# Minibinder design against a Nocardia DUF2218 domain-containing protein

Target sequence: MPTLEARIPTDRPARYLRQFRTHAEAMASPRGRRLRAHAGNQHSPNTVQLRVEGTDDRTVAHFDPWGTCTLTATTNTLVIRLDAPDTTALDRLRDLITADLARFARGALTIEWNPIQFRTG

Starting binder: GRASQEEIERAYWQAGLAVYPYDPDDPDGPRLNYRTERELERALLRFRRIARRVLGDEEEARRIYEHARRELRRDWRELRARQ

All structures and outcomes described here were computed, and none was measured in an experiment.

## Trial 1: Leu72Ile

The Leu72Ile replacement, in the binder's third helix, was predicted to be roughly neutral for binding. Isoleucine lay against target Leu35 as leucine had, suggesting that either aliphatic shape suited this spot. Elsewhere, binder Ile8 reached target His38, while binder Tyr20 and Phe47 lost contact with target Ala26 and Leu35, respectively. The starting design remained the incumbent.

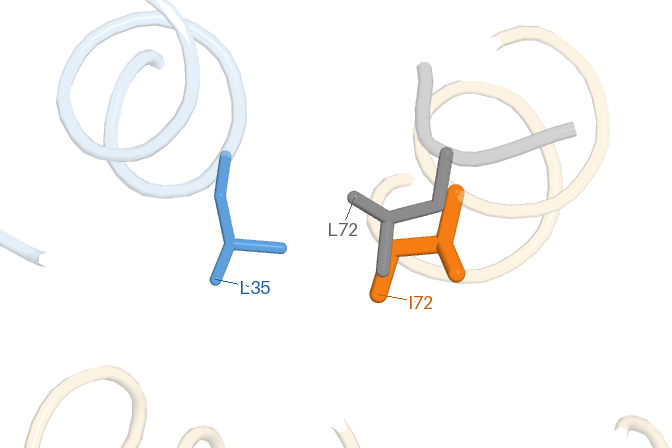
Leu72Ile beside target Leu35, with the old side chain in gray, the new one in orange and target residues in blue. The close-ups each come from a single predicted structure, whose polar contacts are dashed; the text counts only contacts that most of the models share.

## Trial 2: Ile50Tyr and Ile64Pro

According to the structural model, Ile50Tyr with Ile64Pro greatly decreased binding, leaving no reliable bound arrangement. Binder Ile50, in the second helix, had only grazed target Arg103, and Ile64, in the third, had only grazed target His38. Proline may have disrupted its helix, but its effect could not be separated from the tyrosine's. Neither was kept.

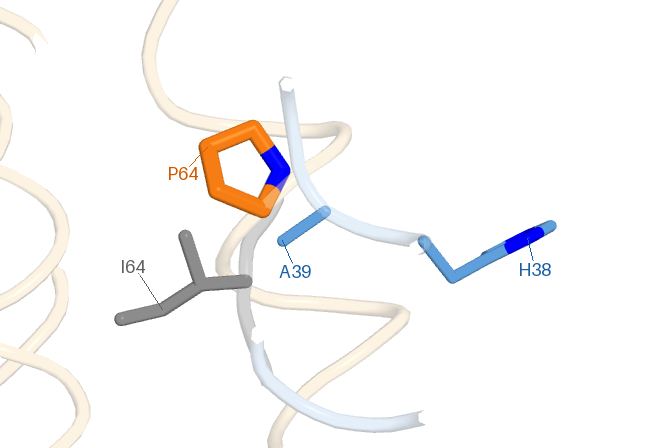
Ile64Pro with target His38 and Ala39.

## Trial 3: Val19Ala

The Val19Ala variant was predicted to associate less readily than the incumbent, and its placement on the target was uncertain. Binder Val19, in the first helix, had made only marginal contact with target Leu35, which did little to explain the loss. Valine's extra bulk may have supported the binder's own fold, and it was retained.

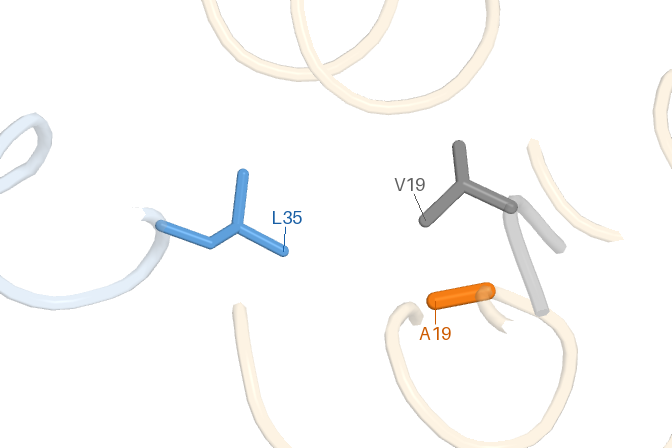
Val19Ala with target Leu35.

## Trial 4: Leu17Met and Asp75Glu

Together, Leu17Met and Asp75Glu made little difference to predicted binding. In the binder's first helix, methionine kept leucine's contacts with target His23 and Arg103 but lost Phe104. In the third, glutamate still rested on target Arg31, and its salt bridge moved there from Arg34. Binder Tyr20 and His67 also lost some packing. Preserving hydrophobic character at one site and negative charge at the other probably made the pair tolerable. The incumbent stood.

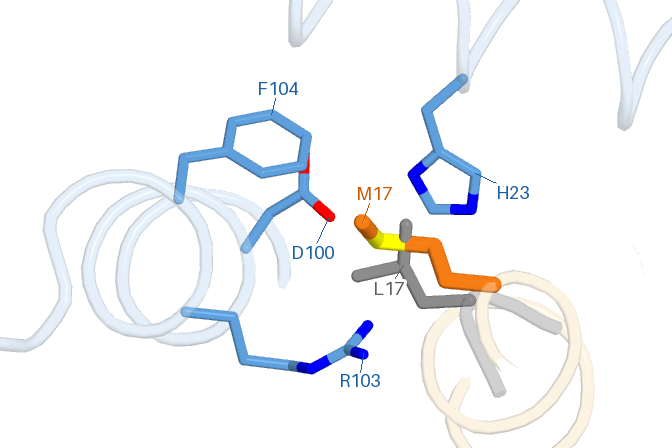
Leu17Met among target His23, Asp100, Arg103 and Phe104.

## Trial 5: Tyr20Leu

In the structural model, Tyr20Leu increased binding to the target. Tyrosine, in the loop after the binder's first helix, had lain against target Ala26 and Met27. Leucine kept Ala26, gave up Met27 and reached Arg31 and Leu35. Binder Pro30 also gained contact with target Ala26, and binder Leu72 with target Arg31. The smaller side chain may have fitted better among these nonpolar groups and the hydrocarbon stem of the arginine. This variant became the incumbent.

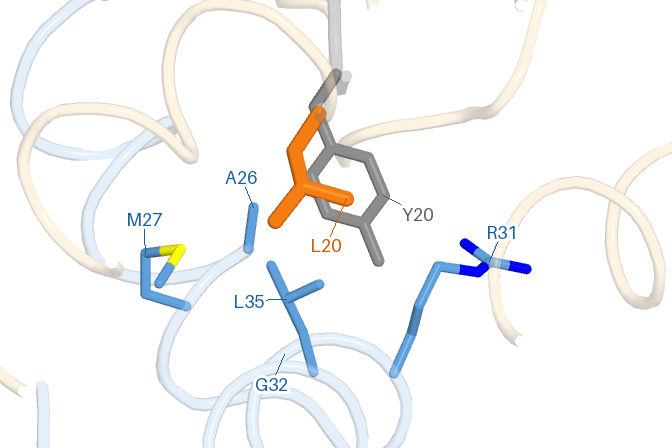
Tyr20Leu among target Ala26, Met27, Arg31, Gly32 and Leu35.

## Trial 6: Glu71Asp

The Glu71Asp variant was expected to bind less readily than the incumbent. Glutamate, in the binder's third helix, had formed a salt bridge with target Arg34, whereas aspartate hardly reached it. Binder His67 also traded its hydrogen bond to the target's Arg34 backbone for one to His38. With the charge unchanged, the missing methylene suggested that reach mattered here. Glu71 stayed.

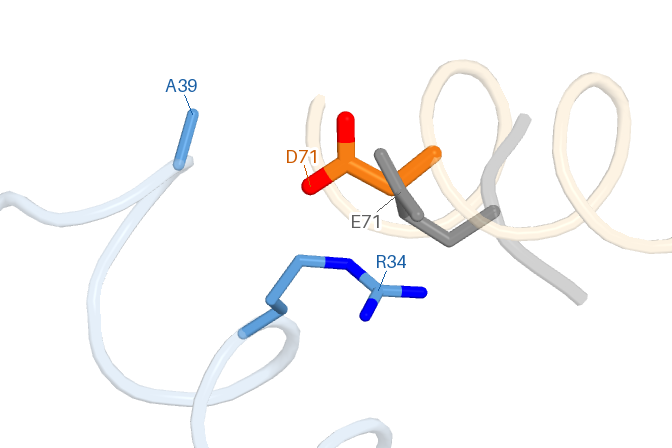
Glu71Asp with target Arg34 and Ala39.

## Trial 7: Glu9Lys

The Glu9Lys replacement was predicted to hurt binding severely, and no dependable complex emerged. From the binder's first helix, glutamate had formed a salt bridge with target Arg36, packed against Val48 and hydrogen-bonded to its backbone. Lysine would put a positive charge near the arginine and could not accept a hydrogen bond, a likely cause of the loss. It was discarded.

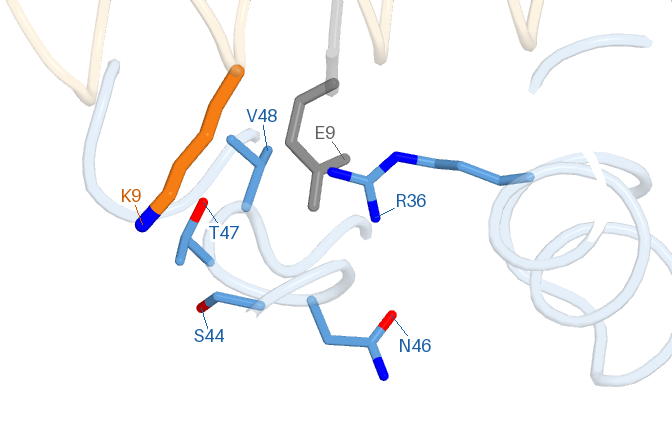
Glu9Lys with target Arg36, Ser44, Asn46, Thr47 and Val48.

## Trial 8: Leu20Ile and Leu79Ala

According to the structural model, Leu20Ile with Leu79Ala decreased binding. Isoleucine in the binder's loop kept target Ala26 but lost Arg31 and Leu35. In the third helix, alanine lost the faint contact that Leu79 had made with target Arg31. Branching nearer the backbone may have shortened the reach of residue 20, although either replacement could have contributed. Both leucines were retained.

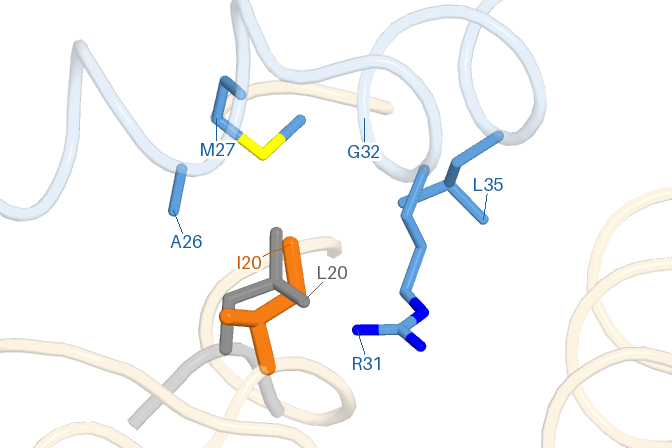
Leu20Ile among target Ala26, Met27, Arg31, Gly32 and Leu35.

## Trial 9: Arg63Asn and Glu71Ser

The variant carrying Arg63Asn and Glu71Ser, both in the binder's third helix, was modelled as associating less readily than the incumbent. Asparagine lost arginine's packing against target His38, and serine only brushed target Arg34, where glutamate had made a salt bridge. Both shorter, uncharged side chains thus gave up an interaction, and their shares of the loss were unclear. The pair was dropped.

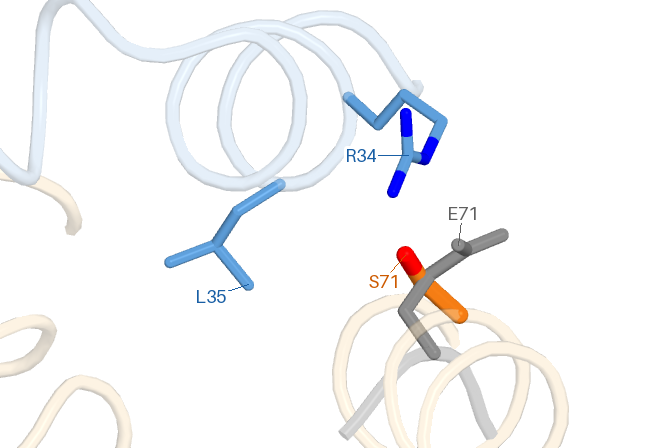
Glu71Ser with target Arg34 and Leu35.

## Trial 10: Ile50Thr and Glu71Arg

Combining Ile50Thr and Glu71Arg was predicted to weaken binding sharply, and the binder could not be placed with confidence. Arginine replaced the acidic partner of target Arg34 with a like charge, plausibly causing repulsion. Threonine also put a polar group in the binder's second helix, where isoleucine had scarcely met target Arg103, so charge may not have been the only cause. The incumbent was unchanged.

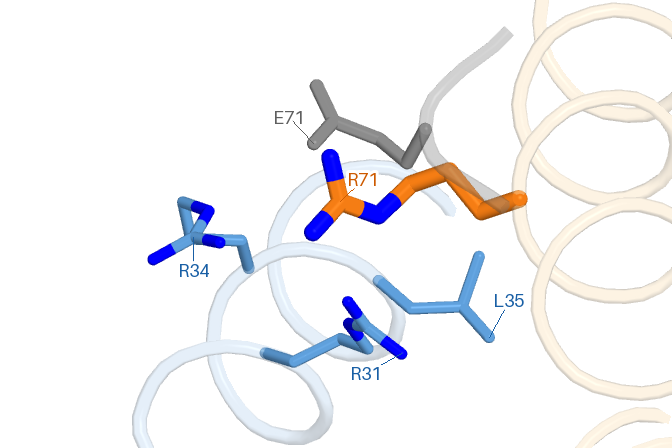
Glu71Arg with target Arg31, Arg34 and Leu35.

## Trial 11: Trp13Gln and Leu17Ile

In the structural model, Trp13Gln with Leu17Ile greatly reduced binding and gave no trustworthy complex. Trp13, in the binder's first helix, had filled a pocket lined by target Phe20, His23, Ala24, Met27, Leu50, Phe63, Leu96 and Asp100. It had also made a backbone hydrogen bond with His23 and a hydrogen bond to Asp100. One turn along, binder Leu17 had covered target His23, Arg103 and Phe104. Smaller, polar glutamine probably could not fill the largely hydrophobic pocket, though isoleucine may have added to the loss. Neither was adopted.

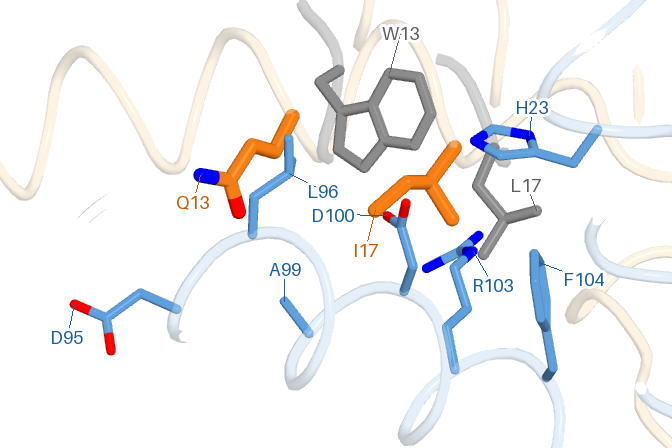
Trp13Gln and Leu17Ile with target residues including His23, Leu96, Asp100, Arg103 and Phe104.

## Trial 12: Asp23Glu and Leu72Phe

The variant with Asp23Glu and Leu72Phe was predicted to associate far less readily than the incumbent, with no well-defined binding position. Binder Asp23, in a loop, had made no persistent target contact, while binder Leu72 had rested on target Arg31. Since isoleucine had been tolerated at position 72, the aromatic ring may have been too bulky, but an effect of glutamate on the loop remained possible. Both were rejected.

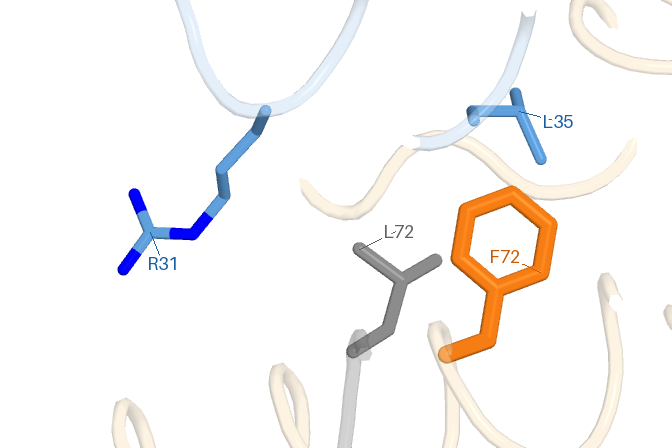
Leu72Phe with target Arg31 and Leu35.

## Trial 13: Ala68Met

The Ala68Met replacement hurt predicted binding. Alanine, in the binder's third helix, had been at the edge of contact with target Leu35. Methionine packed against that leucine, and binder Glu71 did so too. These added contacts did not explain the decline, although a long, flexible side chain may have been costly to accommodate. Ala68 stayed.

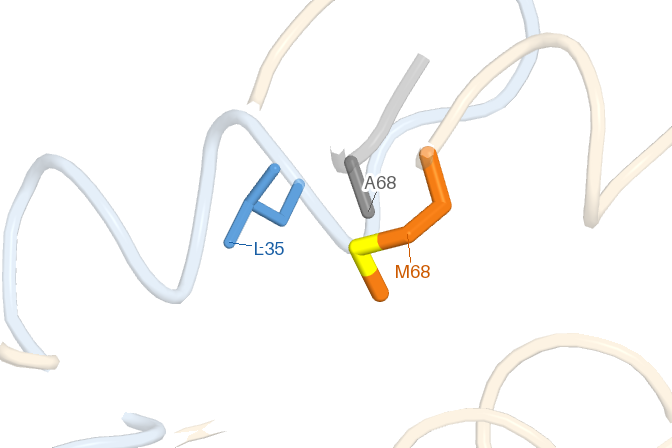
Ala68Met with target Leu35.

## Trial 14: Gln5Asn and Arg10Ile

According to the structural model, Gln5Asn with Arg10Ile greatly increased binding. Both lay in the binder's first helix. Asparagine sat against target Thr47, where glutamine had met Asn46. Arg10 had lacked a stable target contact, but isoleucine packed against target Trp66 and Arg92. Burying a hydrophobic side chain there, and removing a positive charge near Arg92, may have helped, though neither replacement was tested alone.

Elsewhere, binder Glu9 gained a hydrogen bond to the target's Thr47 backbone. Binder Tyr22 left target Thr22, met His23 and hydrogen-bonded to Arg103. Binder Glu6 lost its salt bridge to target Arg92, and binder Pro30 lost contact with target Ala26. This variant became the incumbent.

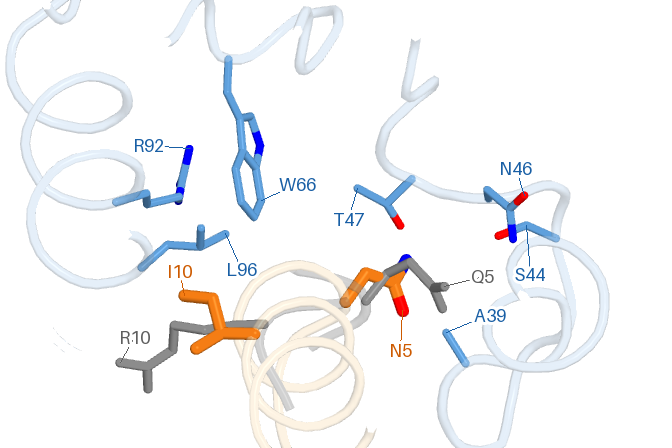
Gln5Asn and Arg10Ile with target residues including Asn46, Thr47, Trp66, Arg92 and Leu96.

## Trial 15: Asp23Glu and Glu71Ile

The variant with Asp23Glu and Glu71Ile was expected to associate less readily than the incumbent. Binder Asp23 had by now formed a salt bridge with target Arg15, which glutamate did not maintain. Isoleucine still lay against target Arg34 but could not pair with its charge. Binder Tyr22 slipped from target His23 and Arg103 back to Thr22, while binder Pro30 regained target Ala26 and binder Phe47 lost target Leu35. Either broken salt bridge could have contributed, and the pair was not kept.

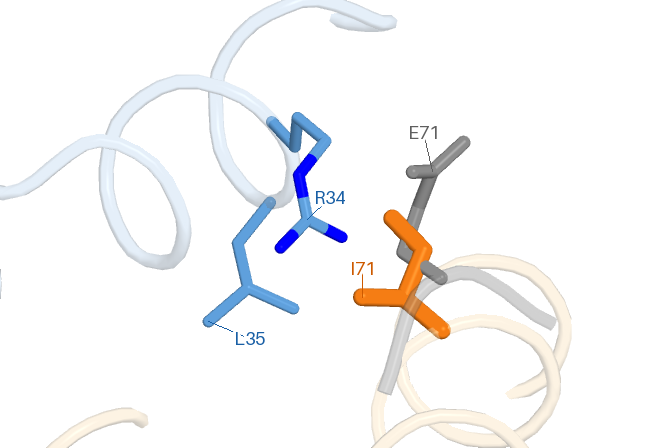
Glu71Ile with target Arg34 and Leu35.

## Trial 16: Asp75Arg

The Asp75Arg replacement was predicted to be very harmful to binding, leaving the bound arrangement unresolved. Aspartate, in the binder's third helix, had formed salt bridges with target Arg31 and Arg34. Another arginine would probably repel both, consistent with the earlier tolerance of glutamate here. The incumbent was retained.

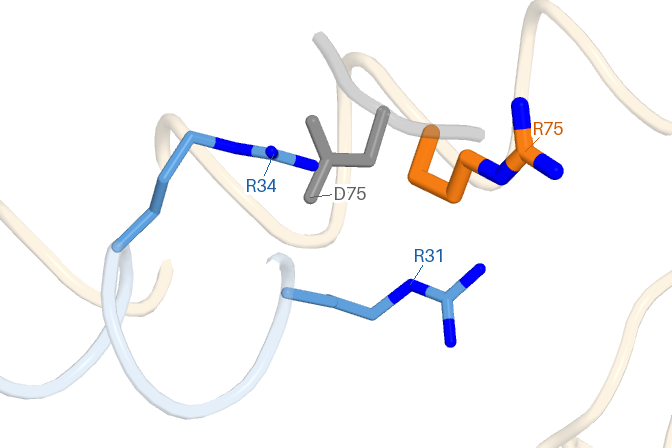
Asp75Arg with target Arg31 and Arg34.

## Final design

The best design came from trial 14 and carried Gln5Asn, Arg10Ile and Tyr20Leu. It was predicted to bind far better than the starting binder, with a confidently modelled interface.

Final binder: GRASNEEIEIAYWQAGLAVLPYDPDDPDGPRLNYRTERELERALLRFRRIARRVLGDEEEARRIYEHARRELRRDWRELRARQ

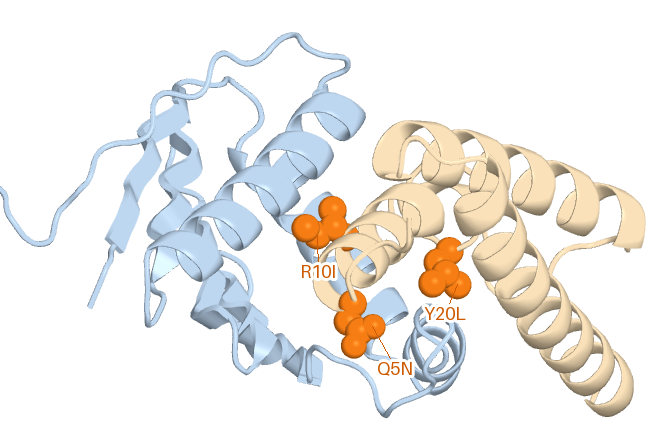
The whole final complex, with the target in pale blue, the binder in pale orange and side chains that differ from the start as orange spheres.

## What the target wants from a binder

The predictions favored a first helix that placed Trp13 in the target's hydrophobic pocket, supported by leucine or methionine at binder position 17. Ile10 against target Trp66 and Arg92 was favored in combination with Asn5 beside target Thr47. Near target Arg31 and Leu35, the preference was for medium aliphatic side chains: leucine at binder position 20, and leucine or isoleucine at 72.

The target's arginines called for acidic partners of suitable length. The modelled interface paired binder Glu9 with target Arg36, binder Glu71 with target Arg34, and binder Asp75 with target Arg31 and Arg34. In the binder's loop, Asp23 met target Arg15, and Asp25 met target Arg15 and Arg18.

The predictions argued against positive charge at binder positions 9 and 75, shortening Glu71, trimming Val19 and enlarging Ala68. Neutral or basic residues at 71, glutamine at 13, glutamate at 23, phenylalanine at 72, proline at 64 and replacements of Ile50 also appeared unfavorable, though only in paired trials.